The target is a BrnT family toxin from Gammaproteobacteria.

Target sequence: MPVLSLFGLIFEWHDDKFELVHKKRGITLDEVASVFFDSNSLEKEDFGAYSEQRTLIIGMSNQARLLVVVWTQRDETYRIITAFFPTKHQEREYAHARH

Starting binder sequence: MSEEELRARLERLVERVERRASGTRRQIEGRKLVAVAEVAVDLSPRERRIFADLARERLGFTARQFYGGLEGAQDVARARRRRQ

Predicted structure:
């Protein structure tokens, strides 16, 4: 599984999955990584039927658009599962979570 | 800001991150880098050099990690202004 250092953080992803994300949605890993630097981002635990805990972050990217990034806790890296554009409801959640 | 003030600010951000911590040690370390970068956005170049040294001493962050994180935080701040 590829590993890349971006903005001083270490990320990990599946090539097949992220190629699909990029091809279908035009989202690069660089842009995904930038979302973690949005101080207004909203993090949520994703308690789906998974064998591992997943975290969902909704935030502003360095391309000035909101993304939803699904990632999981790993010992060494931020493992990116997928990324996509928010629904209208998720956009409202982001706007209302302002501090 | 003086070095002592910057050190106090570093300690406060570390305490905040650790109090809210969830995830692996590496993920908690990453959240500390993001917090450090966020503070650094508003510092002068001289203050950034001091803060980078403090972050290295306290958290083990290299200059590459510090300035990489600063770049990420600056990118998002700039993008936010464009959206506004």
């Amino acid at each position: 599984m590829p590993v890349l250092s971006l903005f001083g953080l270490i990320f990990e992803w599946h090539d097949d999955k992220f190629e699909l994300v990029h091809k279908k949605r035009g989202i690069t890993l660089d842009e995904v990584a930038s979302v973690f630097f949005d101080s207004n981002s909203l993090e949520k635990e994703d308690f789906g039927a998974y064998s591992e805990q997943r975290t969902l972050i909704i935030g502003m990217s360095n391309q000035a658009r909101l993304l939803v990034v699904v990632w999981t806790q790993r010992d060494e890296t931020y493992r990116i599962i997928t990324a996509f554009f928010p629904t209208k409801h998720q956009e409202r959640e982001y706007a209302h979570a302002r501090h | 800001m003086s070095e002592e003030e910057l050190r106090a600010r570093l300690e406060r951000l570390v305490e905040r991150v650790e109090r809210r911590a969830s995830g692996t040690r590496r993920q908690i370390e990453g959240r500390k880098l993001v917090a450090v970068a966020e503070v650094a956005v508003d510092l002068s170049p001289r203050e950034r050099r001091i803060f980078a040294d403090l972050a290295r001493e306290r958290l083990g962050f290299t200059a590459r990690q510090f300035y990489g994180g600063l770049e990420g935080a600056q990118d998002v701040a700039r993008a936010r202004r464009r959206r506004q």

Every structure and binding verdict here comes from computation, not measurement.

Where L33R is made in the starting design, the binder's predicted affinity falls steeply. Binder Leu33, on helix 2, rests against target Gly8 and Leu9, and arginine keeps only the Leu9 contact. Binder Arg26 gains a salt bridge to target Asp75, but that doesn't compensate. My reading is that a charged side chain is a poor fit for this nonpolar patch. The starting design remains the incumbent, the best design so far and the one each swap is made on.

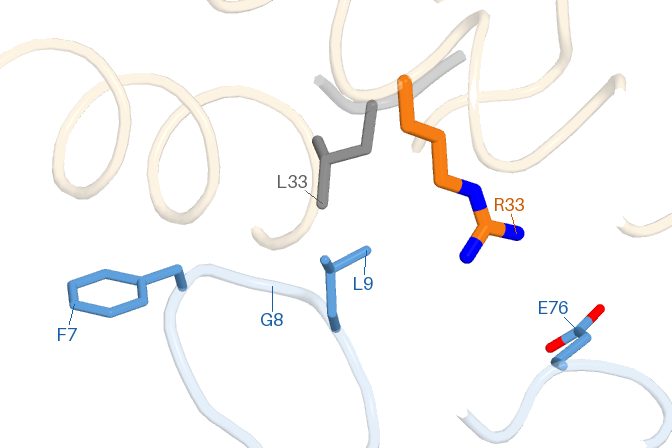
L33R beside target Gly8 and Leu9, with the old side chain in gray, the new one in orange and target residues in blue. In every panel, a dashed line is a polar contact in that particular model; a bond that most other predictions lack is treated as absent in the text.

I'd call V34E a heavy loser for predicted binding. Binder Val34, also on helix 2, leans on the ring of target Phe37, and with glutamate there the binder can't be placed reliably on the target. Pushing a carboxylate against an aromatic surface probably costs it its water and offers little in return.

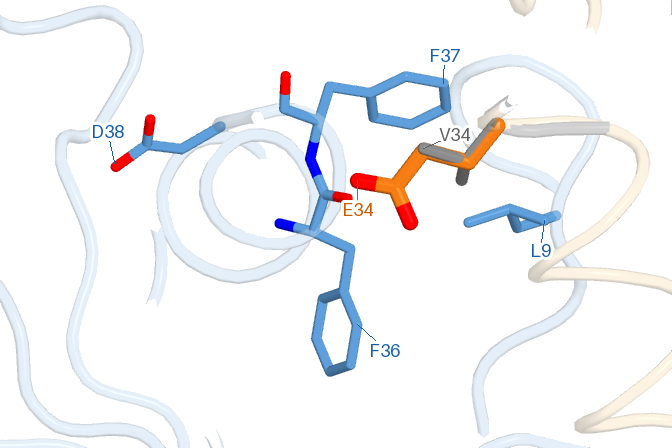
V34E laid onto the earlier design's pose, near target Leu9, Phe36, Phe37 and Asp38.

Introducing A79E into the binder sharply decreases its computed affinity. Binder Ala79, on helix 4, tucks its methyl group against target Asn62 and Ala64. The variant has no dependable pose, so I can only infer that the space suits something small and that glutamate brings too much bulk, too much charge or both.

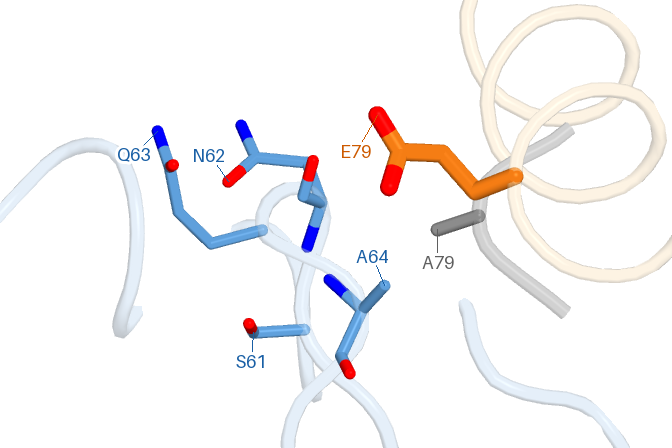
A79E with target Ser61, Asn62, Gln63 and Ala64.

The modelled interface for R26P is likely far worse than the incumbent's. Binder Arg26, near the start of helix 2, lies against target Asp75 and Glu76, making both a salt bridge to Glu76 and a hydrogen bond to its backbone. With proline, no convincing complex emerges. Proline can't supply those polar contacts, and it also lacks a backbone NH and restricts the chain, so the lost charge needn't be the cause.

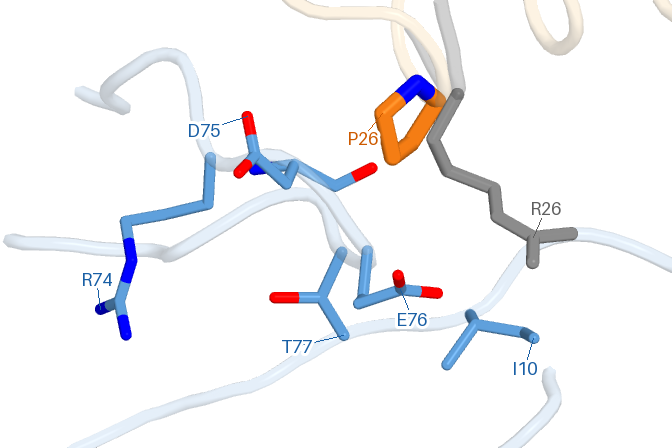
R26P laid onto the earlier design's pose, beside target Asp75, Glu76 and Thr77.

It seems that D75Q, when placed in the incumbent, is favorable to predicted binding. Binder Asp75, on helix 4, only grazes target Phe7 and Asn62. Glutamine settles against both and hydrogen bonds to Asn62, although binder Glu38 loses its hydrogen bond to target Ser39. The extra methylene presumably supplies reach, and a neutral amide should sit more comfortably beside a phenyl ring than a carboxylate does. This variant becomes the incumbent.

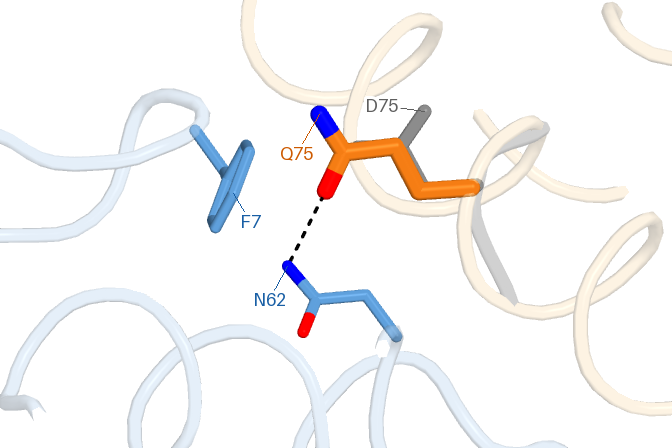
D75Q with target Phe7 and Asn62.

With G69F, affinity for the target is expected to drop a long way. Binder Gly69, on helix 4, makes a backbone-to-backbone hydrogen bond with target Phe7. Phenylalanine gives that up for contact with target Phe37, and the pose shifts. On helix 2, binder Arg26, Gln27 and Leu33 lose their packing against target Glu76, Gln73 and Gly8, respectively. Having no side chain probably lets glycine approach closely without displacing the rest of the binder.

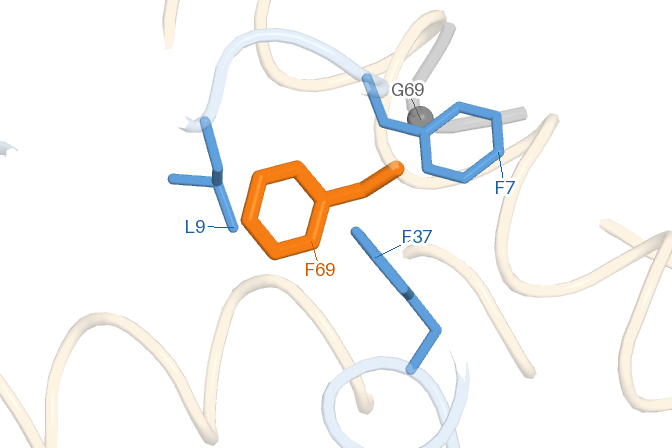
G69F among target Phe7, Leu9 and Phe37.

Where G30W/G68L is made, predicted affinity plunges. Binder Gly30, on helix 2, lightly brushes target Leu9 and Tyr78, while binder Gly68, on helix 4, does the same to target Phe7 and Gly8. Such faint contacts can look like room to fill, yet the variant has no trustworthy pose. At least one site probably lacks space for a large side chain, though the paired swap can't say which.

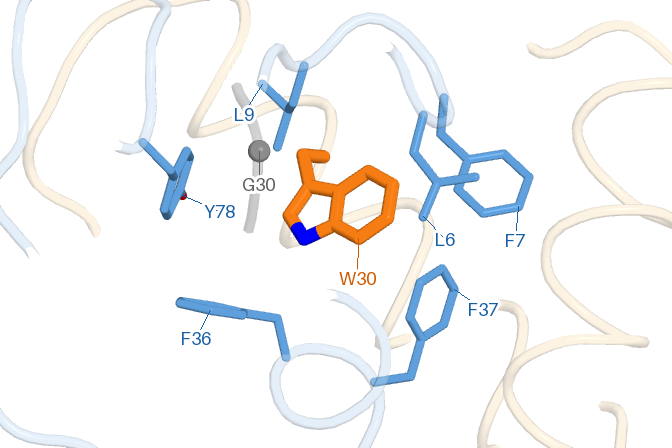
The G30W swap, with target residues including Leu9, Phe36, Phe37 and Tyr78.

I'd call R80Q neutral for modelled binding. Binder Arg80, on helix 4, forms a salt bridge with target Asp38. Glutamine hydrogen bonds to that same aspartate and adds contact with target Met60, while binder Glu38 regains its hydrogen bond to target Ser39. It looks like an even trade, suggesting that the positive charge is dispensable here. The incumbent keeps Arg80.

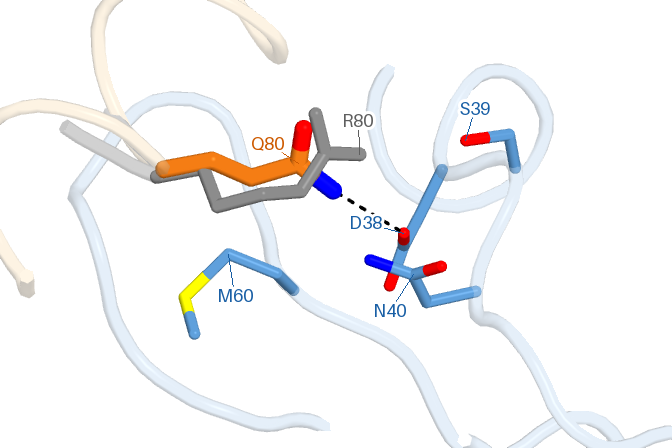
R80Q with target Asp38, Ser39, Asn40 and Met60.

Introducing R26L/R64E into the binder increases its predicted affinity. Binder Leu26 gives up arginine's salt bridge to target Glu76, but lies across target Gln73, Glu76, Thr77 and Tyr78, and its backbone hydrogen bonds to Tyr78. Elsewhere, binder Glu38 picks up a hydrogen bond to target Ser39, and binder Gln27 comes off target Gln73. Binder position 64, on helix 4, has no consistent target contact with either side chain. That makes the broader fit of leucine the more plausible explanation, but neither swap is tested alone. Both go into the new incumbent.

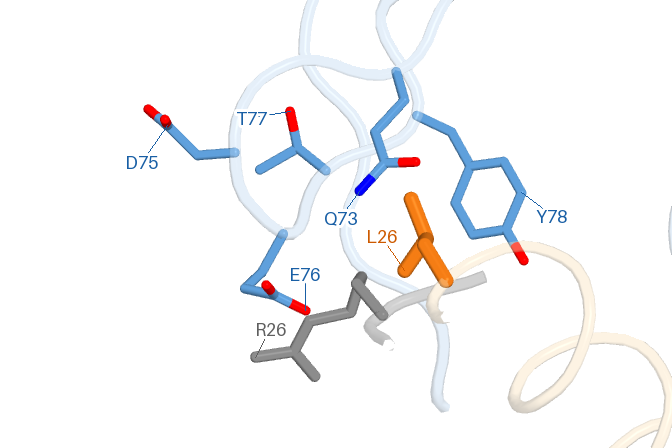
The R26L swap, with target Gln73, Asp75, Glu76, Thr77 and Tyr78.

The computed interface for G69F, now tried on this updated binder, is likely much poorer than the incumbent's. The backbone hydrogen bond from binder Gly69 to target Phe7 disappears again, and the ring ends up against target Leu6, Ser34 and Phe37 in a different pose. The binder apparently has to move to house it, so those new contacts come at the expense of the original fit.

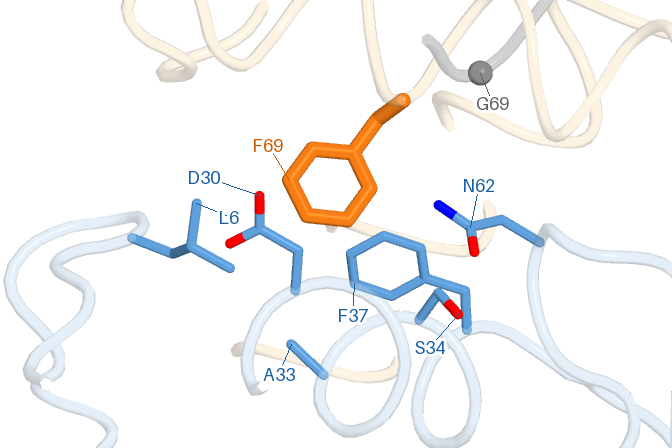
G69F with the old binder laid onto the new pose, near target Leu6, Ser34 and Phe37.

It seems that A37R is strongly unfavorable to predicted binding. Binder Ala37 sits one turn along helix 2 from Val34 and, like it, contacts target Phe37. Arginine leaves the binder without a credible placement. As with V34E, I suspect that a larger, charged side chain disrupts the nonpolar fit around that ring.

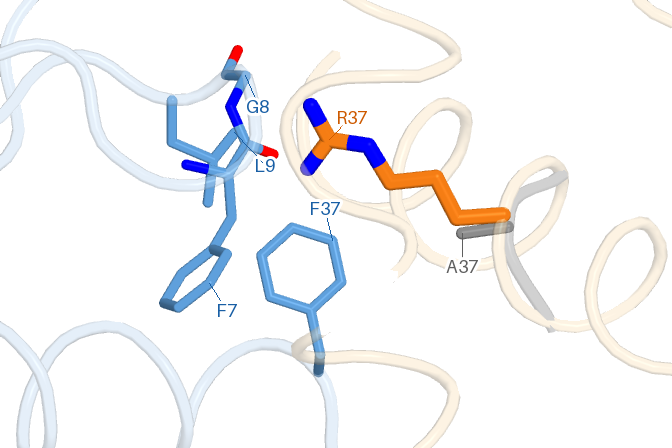
A37R laid onto the earlier design's pose, with target Phe7, Gly8, Leu9 and Phe37.

In the event of R83W, modelled affinity will probably stay put. Binder Arg83, at the end of helix 4, lies on target Met60 and hydrogen bonds to the backbone of target Ala64. Tryptophan keeps the Met60 contact, drops the hydrogen bond and reaches target Leu66. The added hydrophobic contact seems roughly to pay for the lost bond, and the swap isn't carried forward.

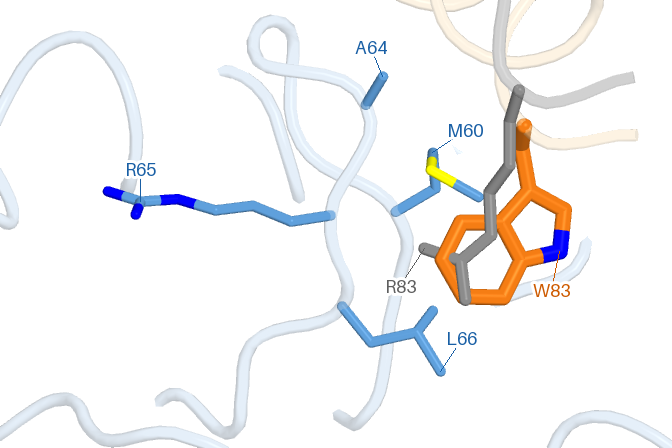
R83W with target Met60, Ala64, Arg65 and Leu66.

Where G69L is made, the binder's computed affinity declines. Binder Leu69 preserves the backbone hydrogen bond to target Phe7 and meets target Gly8, Leu9 and Phe37. Binder Gln27 and Gln65 even gain hydrogen bonds, to target Thr55 and the Gly8 backbone. However, binder Leu33 loses its hold on target Gly8 and Leu9, and binder Leu26 loses its backbone bond to target Tyr78. The new leucine appears to take over a surface that helix 2 already uses. The penalty is milder than with phenylalanine, but glycine stays.

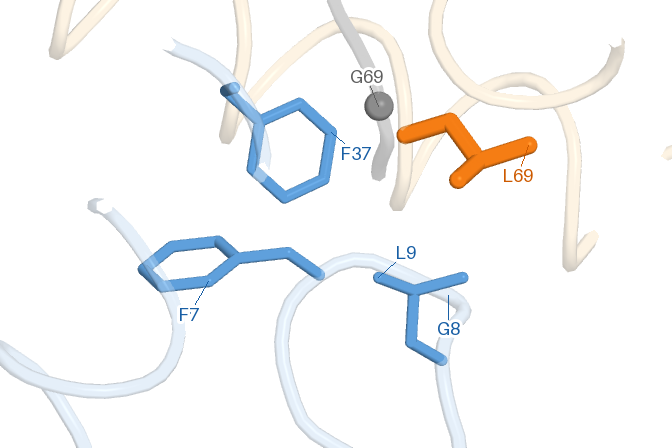
G69L among target Phe7, Gly8, Leu9 and Phe37.

I'd call Q65H a big loser for predicted binding. Binder Gln65, on helix 4, makes only glancing contact with target Phe7 and Gly8, yet histidine leaves no reliable pose. A rigid ring may fit poorly beside that target loop, but such light contacts don't explain the size of the loss.

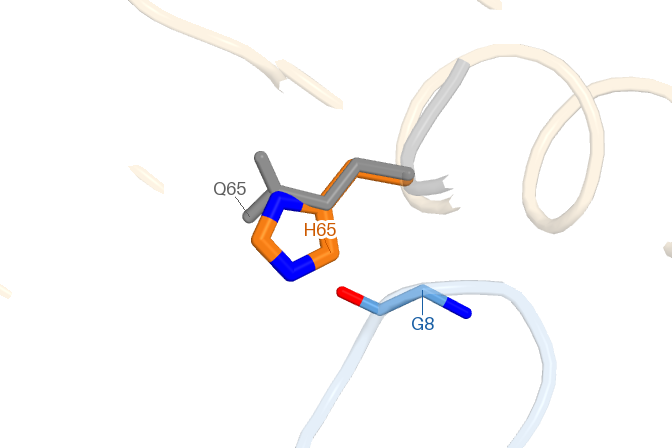
Q65H laid onto the earlier design's pose, next to target Gly8.

Introducing R16Q leaves the binder's expected affinity essentially unchanged. Binder position 16 is on helix 1, and neither arginine nor glutamine holds a lasting contact with the target. That fits a position outside the working interface, and the incumbent retains Arg16.

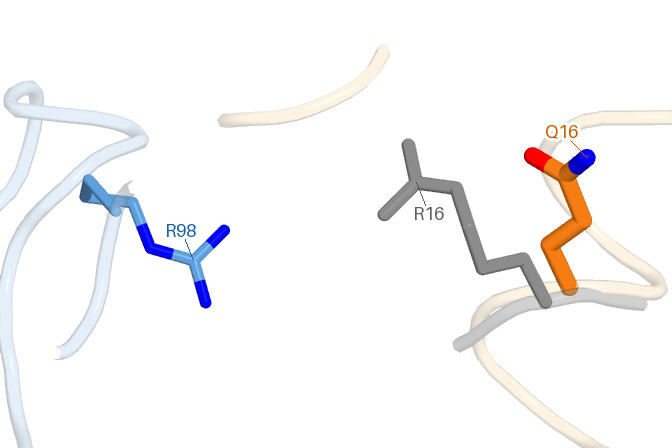
R16Q shown with target Arg98.

The predicted interface for A73Y is likely better than the incumbent's. Binder Ala73, on helix 4, just skims target Phe37, and tyrosine only skims Phe37 and Ser39, so its own contacts hardly explain the gain. More happens elsewhere. Binder Leu26 adds a backbone hydrogen bond to target Gln73, and binder Leu33 trades target Gly8 for Phe37. Against that, binder Thr24 loses its packing with target Gln73, binder Glu38 loses its bond to target Ser39, and binder Glu29 comes near the like-charged target Glu76. Tyrosine may work indirectly, by adjusting how helix 2 is seated. This variant takes over as the incumbent.

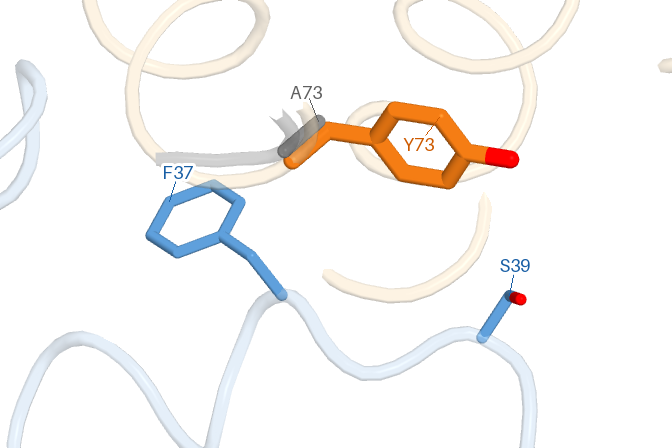
A73Y with target Phe37 and Ser39.

It seems that G23N/R83M, placed in the incumbent, is unfavorable to modelled binding. Binder position 23, in the loop before helix 2, scarcely reaches target Glu45 as either glycine or asparagine. Binder Met83 rests on target Met60 and Ala64 but lacks arginine's hydrogen bond to the Ala64 backbone. Methionine may recoup less of that loss than tryptophan does, or the loop may need glycine's flexibility. The variant doesn't separate the two, and neither swap is kept.

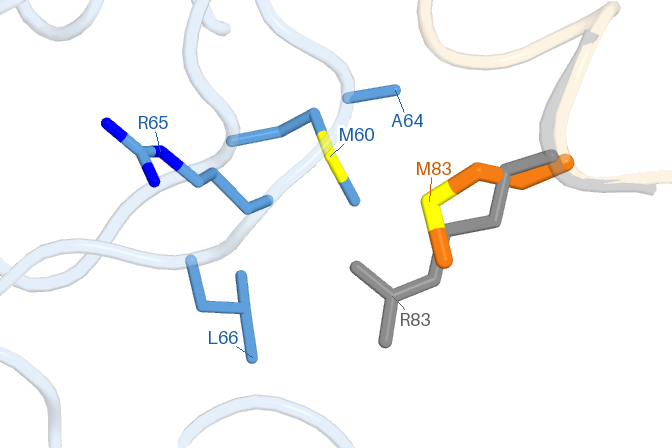
The R83M swap, with target Met60, Ala64, Arg65 and Leu66.

With G30A, predicted affinity will probably decrease. Binder residue 30 is in marginal contact with target Tyr78 both before and after, so the contacts offer no clear cause. Alanine normally favors a helix more than glycine does, which makes me suspect that helix 2 passes too close to the target here for even a methyl group.

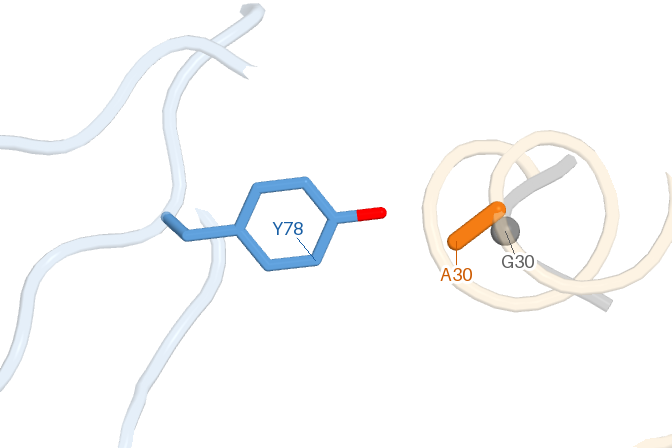
G30A next to target Tyr78.

Where R25V/L33I is made, computed affinity is about preserved. Binder Arg25, at the start of helix 2, hydrogen bonds to the backbone of target Asp75 and forms a salt bridge with target Glu76, whereas valine merely grazes target Gln73. Binder Ile33 also touches target Leu9 and Phe37 more lightly than leucine does. The contacts don't explain why these losses cost so little, although position 33 does stay hydrophobic. The incumbent is unchanged.

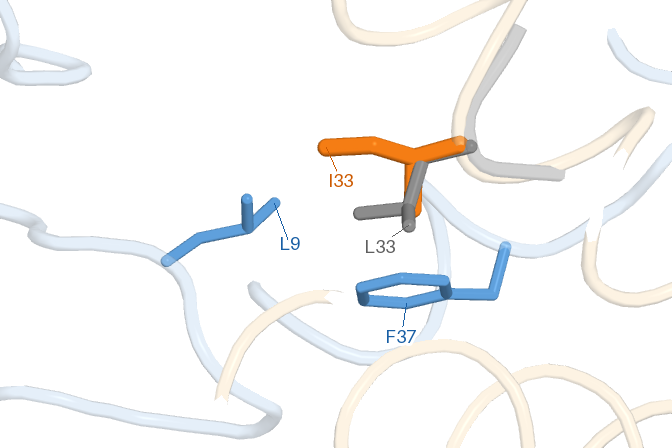
The L33I swap, with target Leu9 and Phe37.

The best design overall is the starting binder plus R26L/R64E/A73Y/D75Q. It is predicted to bind far better than the start, with a confidently modelled interface.

Final binder sequence: MSEEELRARLERLVERVERRASGTRLQIEGRKLVAVAEVAVDLSPRERRIFADLARERLGFTAEQFYGGLEGYQQVARARRRRQ

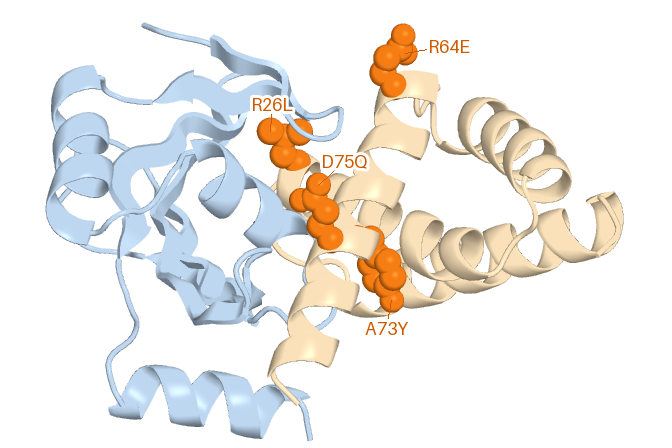
The whole final complex, with the target in pale blue, the binder in pale orange and the side chains that differ from the start as orange spheres.

For this target, the predictions favor a binder that covers target Phe7, Leu9 and Phe37 closely with helices 2 and 4. They favor nonpolar side chains at binder Leu33, Val34 and Ala37, and a small one at binder Ala79, facing target Asn62 and Ala64. The charged replacement tried at each of these four positions is heavily penalized. They also favor glycine at binder positions 30 and 69, the latter bonding to the backbone of target Phe7. Avoid added bulk at either, even when it makes new contacts, and avoid proline at binder position 26 and histidine at 65.

Around that core, the predictions favor a neutral amide at binder position 75, long enough to reach target Phe7 and Asn62, and tyrosine at binder position 73, at the edge of target Phe37. They favor binder Leu26, tested only together with Glu64, lying against target Gln73, Thr77 and Tyr78 with its backbone available for hydrogen bonds. The salt bridges from binder Arg25 and Arg80 appear negotiable, and binder position 83 accepts arginine or tryptophan over target Met60. Overall, predicted binding depends more on snug nonpolar packing and a close backbone approach than on the charge pairs tested here.